Student: The target is an Asp23/Gls24 family envelope stress response protein from Bacillota: MTIKYVNNLGKVTIDDSLITNIAVASVMQSYGVVGLASQSAKDGIYELLGVNNMQKGVQVRRLDNGTISINISLFLKYGVRIPVVCQNIIENVKYNVEKSLKVRVAEVNIFVQGINK

The starting design is a 66-residue minibinder: SPLDNEFLKSEEGKKILRVLAKRFRKALKKLKKEAKKSEEGREKYENAKDFYENIVLRMLRKWESQ

Predicted complex (target, then binder):
């Protein structure tokens, strides 16, 4: 969901593309992350996303109060301290998005879809 | 810092970073056009550009220079 629609209304529709890109970059730089995951399982299996579809691991939603909710599906490395890694990802994503785009991020939700060695 | 992301050490991870950088540049070009219309838009553009240059490009350069 983009902020609104394309474009004769101006700046609003570009932000969702940038929010997603910033979130992907923030996740991919984070310790313990193997990669982004599909948000739904196919035959009980979540997919590790690749070059052409990595943005599908991030969902941006506008809330009624004008803030945003960001859902991120990912795989983590075996042996990491999951709560610590997830909290660091949440803080990093929220900081980078809010700093860059002057939006308020109400929540970042991390879905750990699996653990890879 | 992105130290131990095993996926980013792979050739697939490098390809993903290149695609991410390309998509980011495309979004920045669009945001630059909006930046001409308001002070808020200009500030968003400058901040997003700083993120791209300091985070995204730095990851690419680090991995390409190994």
């Amino acid at each position: 969901m983009t902020i609104k629609y394309v474009n004769n209304l101006g700046k609003v529709t570009i932000d969702d593309s940038l929010i997603t890109n910033i979130a992907v970059a923030s996740v991919m730089q984070s310790y313990g992350v193997v990669g982004l995951a599909s948000q739904s399982a196919k035959d009980g299996i979540y997919e590790l996303l690749g070059v052409n579809n990595m943005q599908k691991g991030v969902q941006v939603r506008r809330l009624d109060n004008g803030t945003i909710s960001i859902n991120i599906s990912l795989f983590l490395k075996y042996g990491v301290r999951i709560p610590v890694v997830c909290q660091n990802i949440i803080e990093n994503v929220k900081y980078n998005v809010e700093k860059s785009l002057k939006v308020r991020v109400a929540e970042v939700n991390i879905f750990v879809q699996g653990i890879n060695k | 810092s992105p130290l131990d992301n095993e996926f980013l050490k792979s050739e697939e991870g490098k390809k993903i970073l290149r695609v991410l950088a390309k998509r980011f540049r495309k979004a920045l070009k669009k945001l630059k056009k909006e930046a001409k219309k308001s002070e808020e838009g200009r500030e968003k553009y400058e901040n997003a550009k700083d993120f791209y240059e300091n985070i995204v490009l730095r990851m690419l350069r680090k991995w390409e220079s190994q």

How does it sit on the target?

Tutor: Every structure and outcome here is a model's prediction, with no assay behind it. The binder's second helix lays Leu20 and Phe24 against the target helix bearing Leu18, Asn21, Ile22 and Ala25. Its third helix sets Phe51 against target Ile22, Ala25 and Asn96, while its Lys44 forms a salt bridge with target Asp15. Binder loop residues Phe7 and Leu8 cover target Met28.

Student: How does the first trial, K44N with I55H in the third helix, compare with the start?

Tutor: Its predicted affinity is about the same, so the start remains the current lead. Binder Asn44 keeps touching target Leu101 but loses the salt bridge. Binder His55 makes a backbone hydrogen bond to target Gln29, which isoleucine only grazes. The effects may cancel, or both may be small.

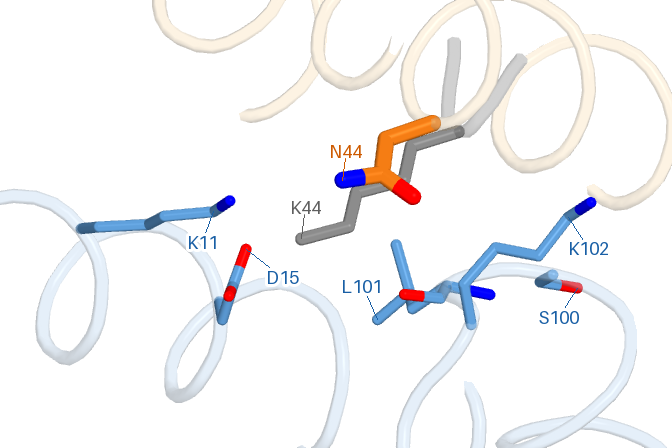
K44N near target Asp15 and Leu101, with the old side chain gray, the new one orange and target residues blue. Throughout, dashed lines are the polar contacts of just the one model drawn; the text follows the consensus of the predictions, so the two can differ.

Student: Would F24Y, in the second helix, hold the target more firmly?

Tutor: No, far less firmly in the model. Binder Phe24 nestles among target Leu18, Asn21 and Ile22, whereas the tyrosine variant cannot be placed reliably. The added hydroxyl probably lacks room or a partner in this largely nonpolar patch.

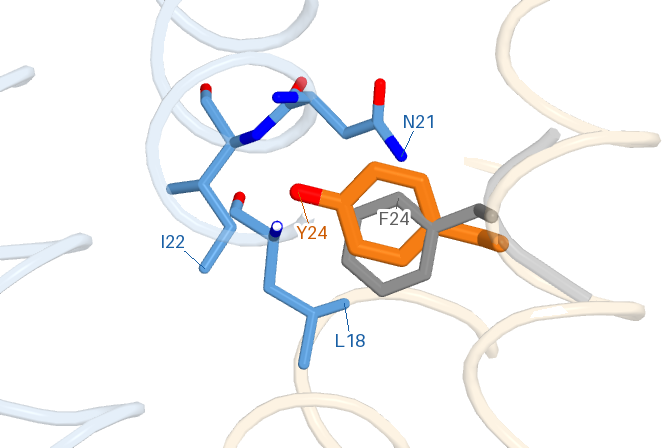
F24Y laid onto the earlier design's pose, beside target Leu18, Asn21 and Ile22.

Student: Does the binder attach better after the loop edit F7R?

Tutor: Yes, it is predicted to, and this becomes the current lead. Binder Phe7 rests on target Met28 and Val34; Arg7 instead reaches target Leu48 and hydrogen-bonds to the backbone of Leu49. Arginine's long stem and polar tip plausibly suit that combination.

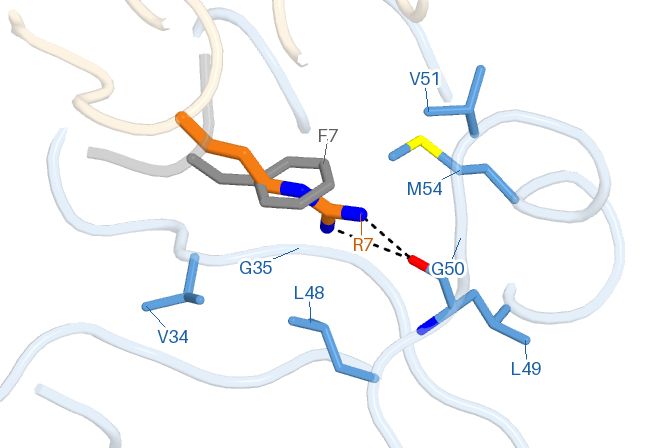
F7R with target Val34, Leu48 and Leu49.

Student: How does F51L, in the third helix, compare with the current lead?

Tutor: It falls far short in predicted affinity. No dependable binding arrangement emerges once leucine replaces the ring lying on target Ile22, Ala25 and Asn96. Leucine is also hydrophobic, so the ring's size and flat shape seem to matter.

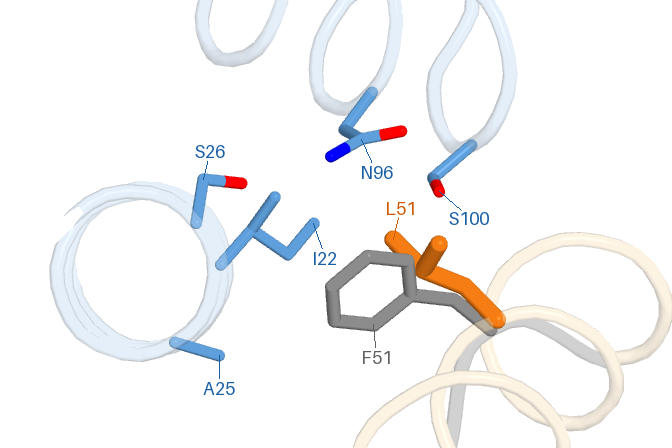
F51L with target Ile22, Ala25 and Asn96.

Student: Would R7G give a firmer hold?

Tutor: No, the modelled hold is weaker. Glycine loses the contacts with target Leu48 and Leu49, the binder shifts, and its Asn5 loses hydrogen bonds to the target backbone. A side chain here may help steady the loop.

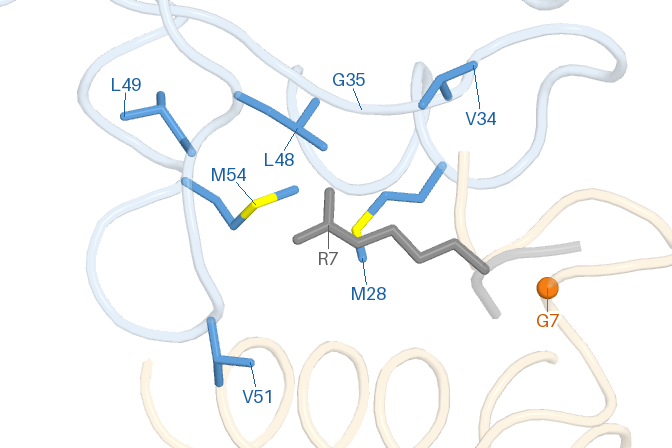
R7G with target Met28, Leu48 and Leu49.

Student: Does K44I improve attachment?

Tutor: Yes, computed binding improves, and K44I joins F7R in the current lead. Binder Lys44 pairs with target Asp15 but also sits near the target's positive Lys11. Isoleucine instead fits against target Tyr5, Val12, Ile14, Leu101 and Lys102, while binder Lys30 takes over the salt bridge. Filling this mostly nonpolar hollow probably helps, since the asparagine variant also removes the charge without a gain.

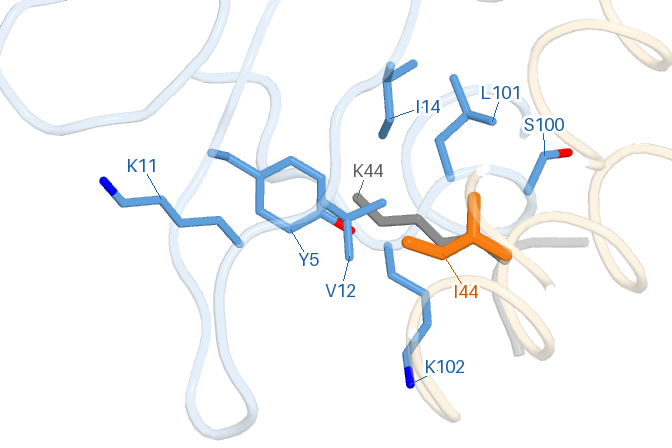
K44I among target Tyr5, Val12, Ile14 and Leu101.

Student: How does R7F, restoring the loop's phenylalanine, compare now?

Tutor: It closely matches the current lead in predicted affinity, so Arg7 stays. The ring returns to target Met28 and Val34, replacing arginine's hydrogen bonds to the target backbone. Arginine's earlier advantage apparently depends on the rest of the binder.

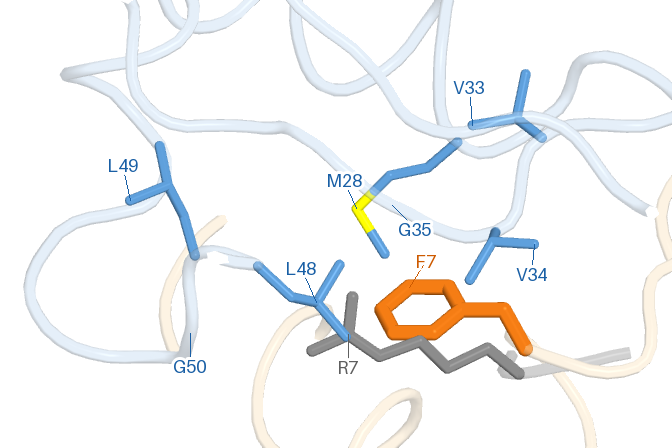
R7F with target Met28, Val34 and Leu49.

Student: Would E6D, in the first helix, tighten the hold?

Tutor: No, the expected hold is about as firm, and the edit is left out. Binder Glu6 only brushes target Lys77, and the shorter aspartate keeps the charge without any lasting contact, so little seems at stake.

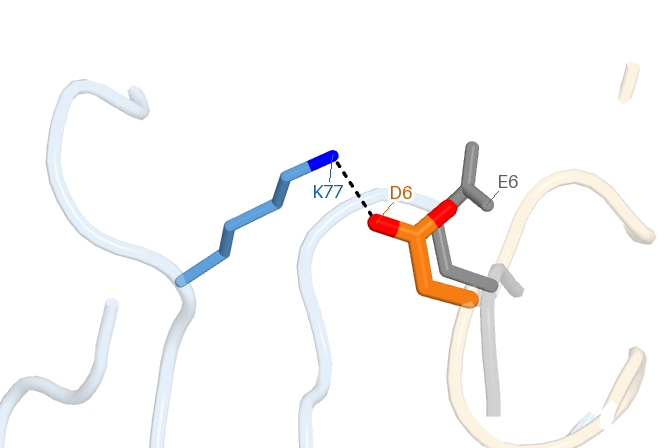
E6D near target Lys77.

Student: Does the binder attach better with E40N and G41W in the third helix?

Tutor: No, it is predicted to attach far less well. Binder Glu40 hydrogen-bonds to target Asn7 and pairs with target Lys102; asparagine does neither. Binder Trp41 lies on target Val12, Thr13 and Ile14, while binder Glu34 loses its contacts with the first two. Lost polar bonds, added bulk or both could be responsible.

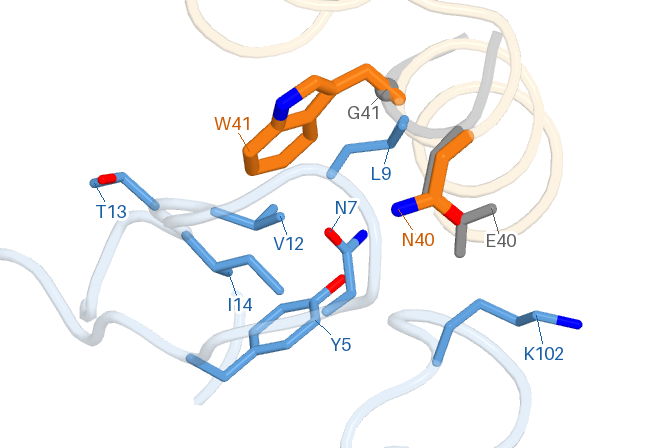
E40N and G41W with target Asn7, Val12, Thr13 and Lys102.

Student: How does R23K, in the second helix, fare together with F51Q?

Tutor: Its computed affinity is far below the current lead's. Binder Lys23 preserves a backbone hydrogen bond to target Asn21. Binder Gln51 bonds to the backbone of target Asn96 but leaves target Ile22 and Ala25. That lost nonpolar cover is the likelier cause, given F51L, though this trial cannot separate the edits.

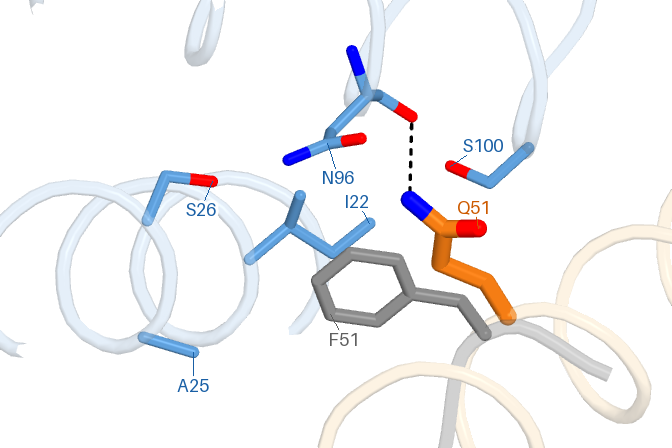
F51Q with target Ile22, Ala25, Asn96 and Ser100.

Student: Would I44D hold on more firmly?

Tutor: No, far less firmly, by prediction. Aspartate hydrogen-bonds to target Tyr5 but gives up target Val12, Ile14 and Lys102. The new bond probably cannot repay the cost of putting a charge in a greasy hollow.

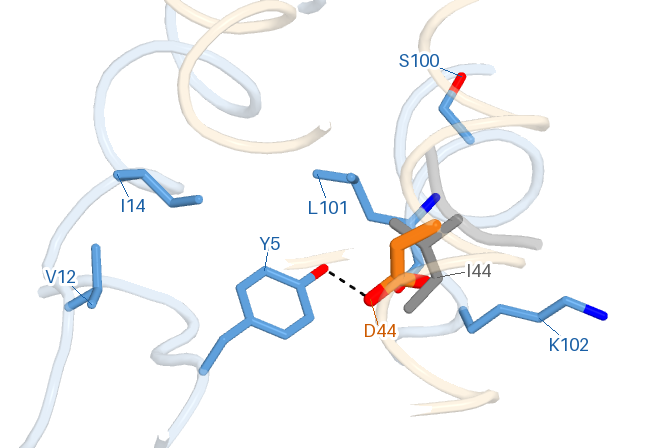
I44D among target Tyr5, Val12, Ile14 and Leu101.

Student: Is attachment better after L8V in the loop?

Tutor: No, modelled attachment is about as before, and the current lead stands. Valine touches target Met28 just as leucine does, so the smaller hydrophobic side chain appears sufficient.

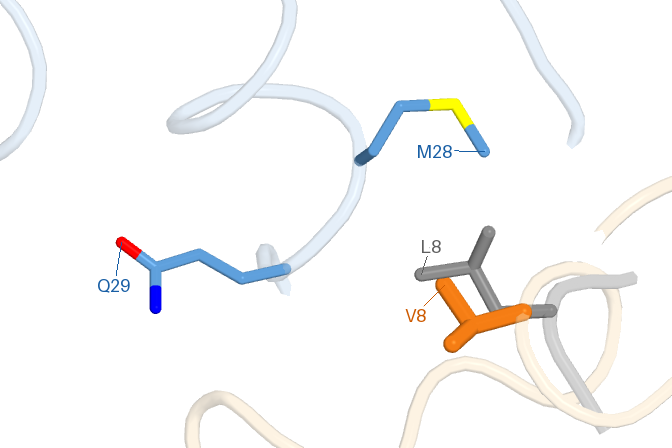
L8V beside target Met28 and Gln29.

Student: How does I44Y measure up?

Tutor: It falls far short in the predictions. Tyrosine still touches target Val12, Ile14, Leu101 and Lys102, but binder Leu31 leaves target Leu18, and binder Asn47 loses its hydrogen bond to the backbone of target Lys99. The ring may be too bulky to let the neighbouring helices settle.

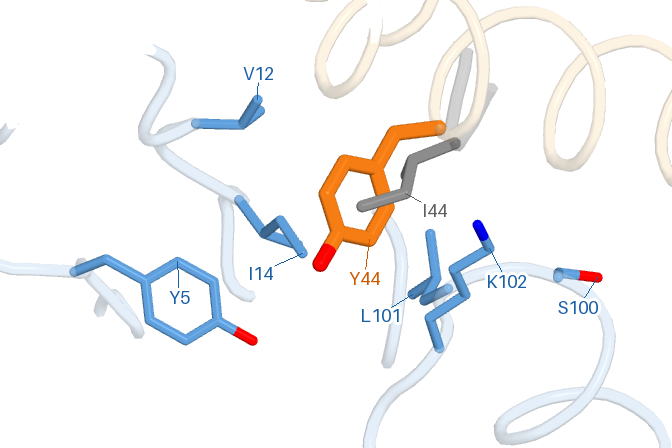
I44Y among target Val12, Ile14, Leu101 and Lys102.

Student: Would F51N strengthen the grip?

Tutor: No, the computed grip is far weaker. Asparagine hydrogen-bonds to target Ser100 but abandons the ring's contacts with target Ile22, Ala25 and Asn96. As in the glutamine variant, a polar bond seems a poor substitute for broad aromatic packing.

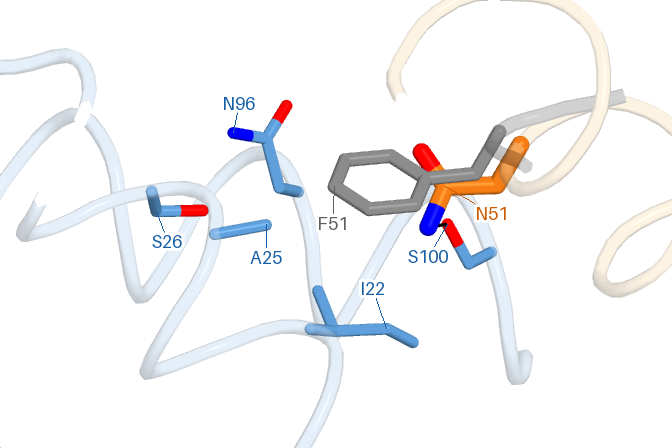
F51N with target Ile22, Ala25 and Ser100.

Student: Do A27L in the second helix and M59F in the third improve attachment?

Tutor: No, predicted attachment is far worse. Binder Ala27 touches target Leu18, and leucine extends to target Ser17 and Asn21 too, while binder Arg23 and Glu34 lose hydrogen bonds. Binder Phe59 stays on target Gln29, like methionine. Crowding at position 27 is plausible, but either edit could contribute.

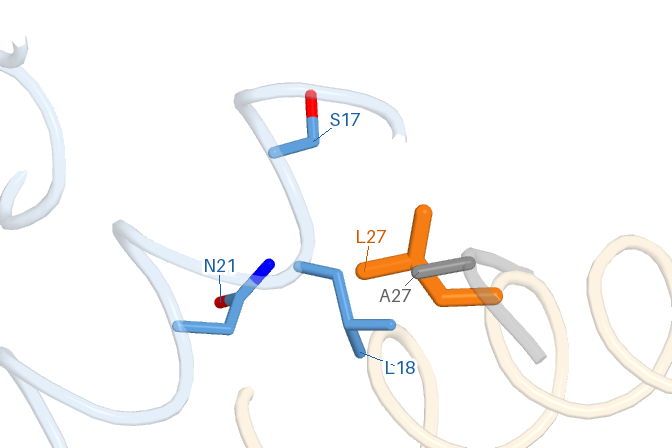
A27L against target Ser17, Leu18 and Asn21.

Student: How does I16V in the second helix, with N47E in the third, compare?

Tutor: It trails the current lead in predicted affinity. Binder Val16 keeps the contacts with target Val51 and Met54. Binder Glu47 trades a hydrogen bond to target Lys99's backbone for a salt bridge with that residue, and binder Glu43 loses its bridge to target Lys102. Either that exchange or valine's smaller size might explain the drop.

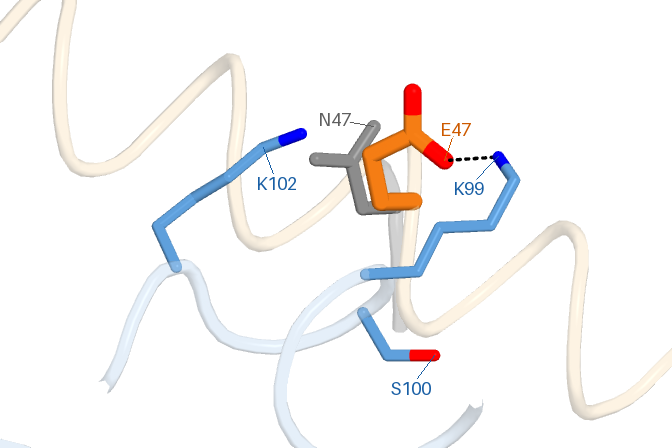
N47E with target Lys99, Ser100 and Lys102.

Student: Would R23H with M59H hold more firmly?

Tutor: No, less firmly in the model. Binder His23 retains the backbone hydrogen bond to target Asn21, but binder His59 hardly reaches target Gln29, where methionine rests. The lost packing may matter, although neither edit is tested alone.

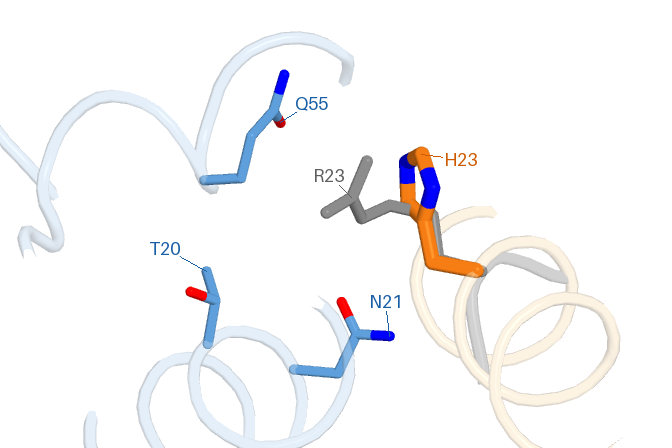
R23H near target Thr20, Asn21 and Gln55.

Student: Does M59V by itself attach better?

Tutor: No, it is expected to attach less well. Valine still meets target Gln29, so the local contacts don't explain the result. Farther away, binder Asn5 loses its hydrogen bonds to the backbone of target Met28 and Val33.

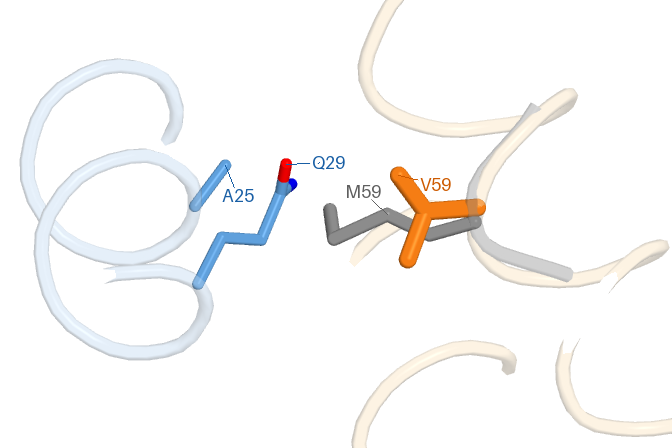
M59V beside target Ala25 and Gln29.

Student: How does L8P in the loop, with A48V in the third helix, compare?

Tutor: It outperforms the current lead in predicted affinity, and both edits are kept. Binder Ala48 only skims the target, whereas valine presses on target Leu18 and Ser100, plausibly filling a gap. Binder Pro8 gives up target Met28, binder Arg7 leaves target Leu48 and Leu49, and binder Glu12 settles on target Gly50 and Val51. The gain could come from the valine, the rearranged loop contacts or both.

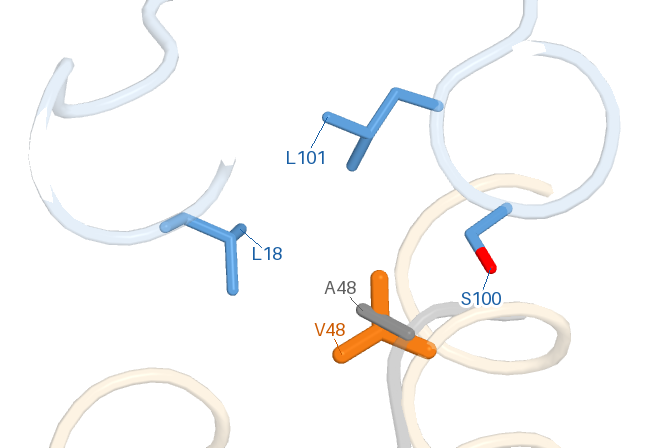
A48V with target Leu18, Ser100 and Leu101.

Student: Which design ranks highest overall?

Tutor: The one carrying F7R, L8P, K44I and A48V, which is predicted to bind far better than the start: SPLDNERPKSEEGKKILRVLAKRFRKALKKLKKEAKKSEEGREIYENVKDFYENIVLRMLRKWESQ

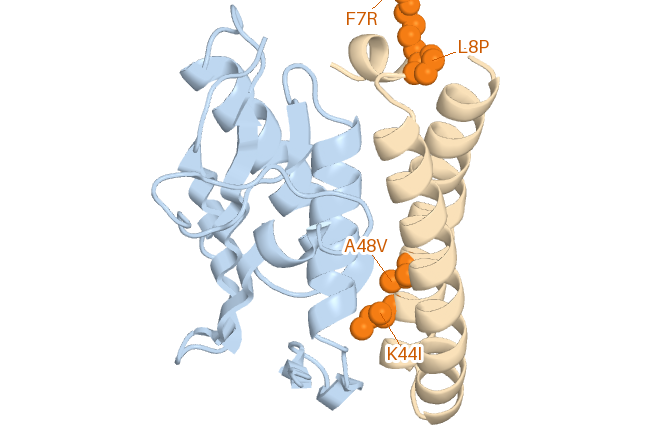
The final complex, with the target pale blue, the binder pale orange and side chains that differ from the start as orange spheres.

Student: What does this target want from a binder?

Tutor: The predictions favor closely fitted nonpolar side chains. Binder Phe24 and Phe51 cover the target helix around Ile22, flanked by binder Leu20, while binder Ile44 fills the hollow by target Val12 and Leu101. On the binder, methionine is preferred at 59, and Val48 does well together with Pro8. Around that core, the best design pairs its Lys30 with target Asp15, and its Glu40 and Glu43 with target Lys102. Binder positions 6 to 8 are more forgiving, apart from glycine at 7.

The predictions argue against tyrosine at 24, smaller or polar residues at 51, and a charge or a large ring at 44. Extra bulk at 27 or 41 is also suspect, though that evidence comes only from paired edits.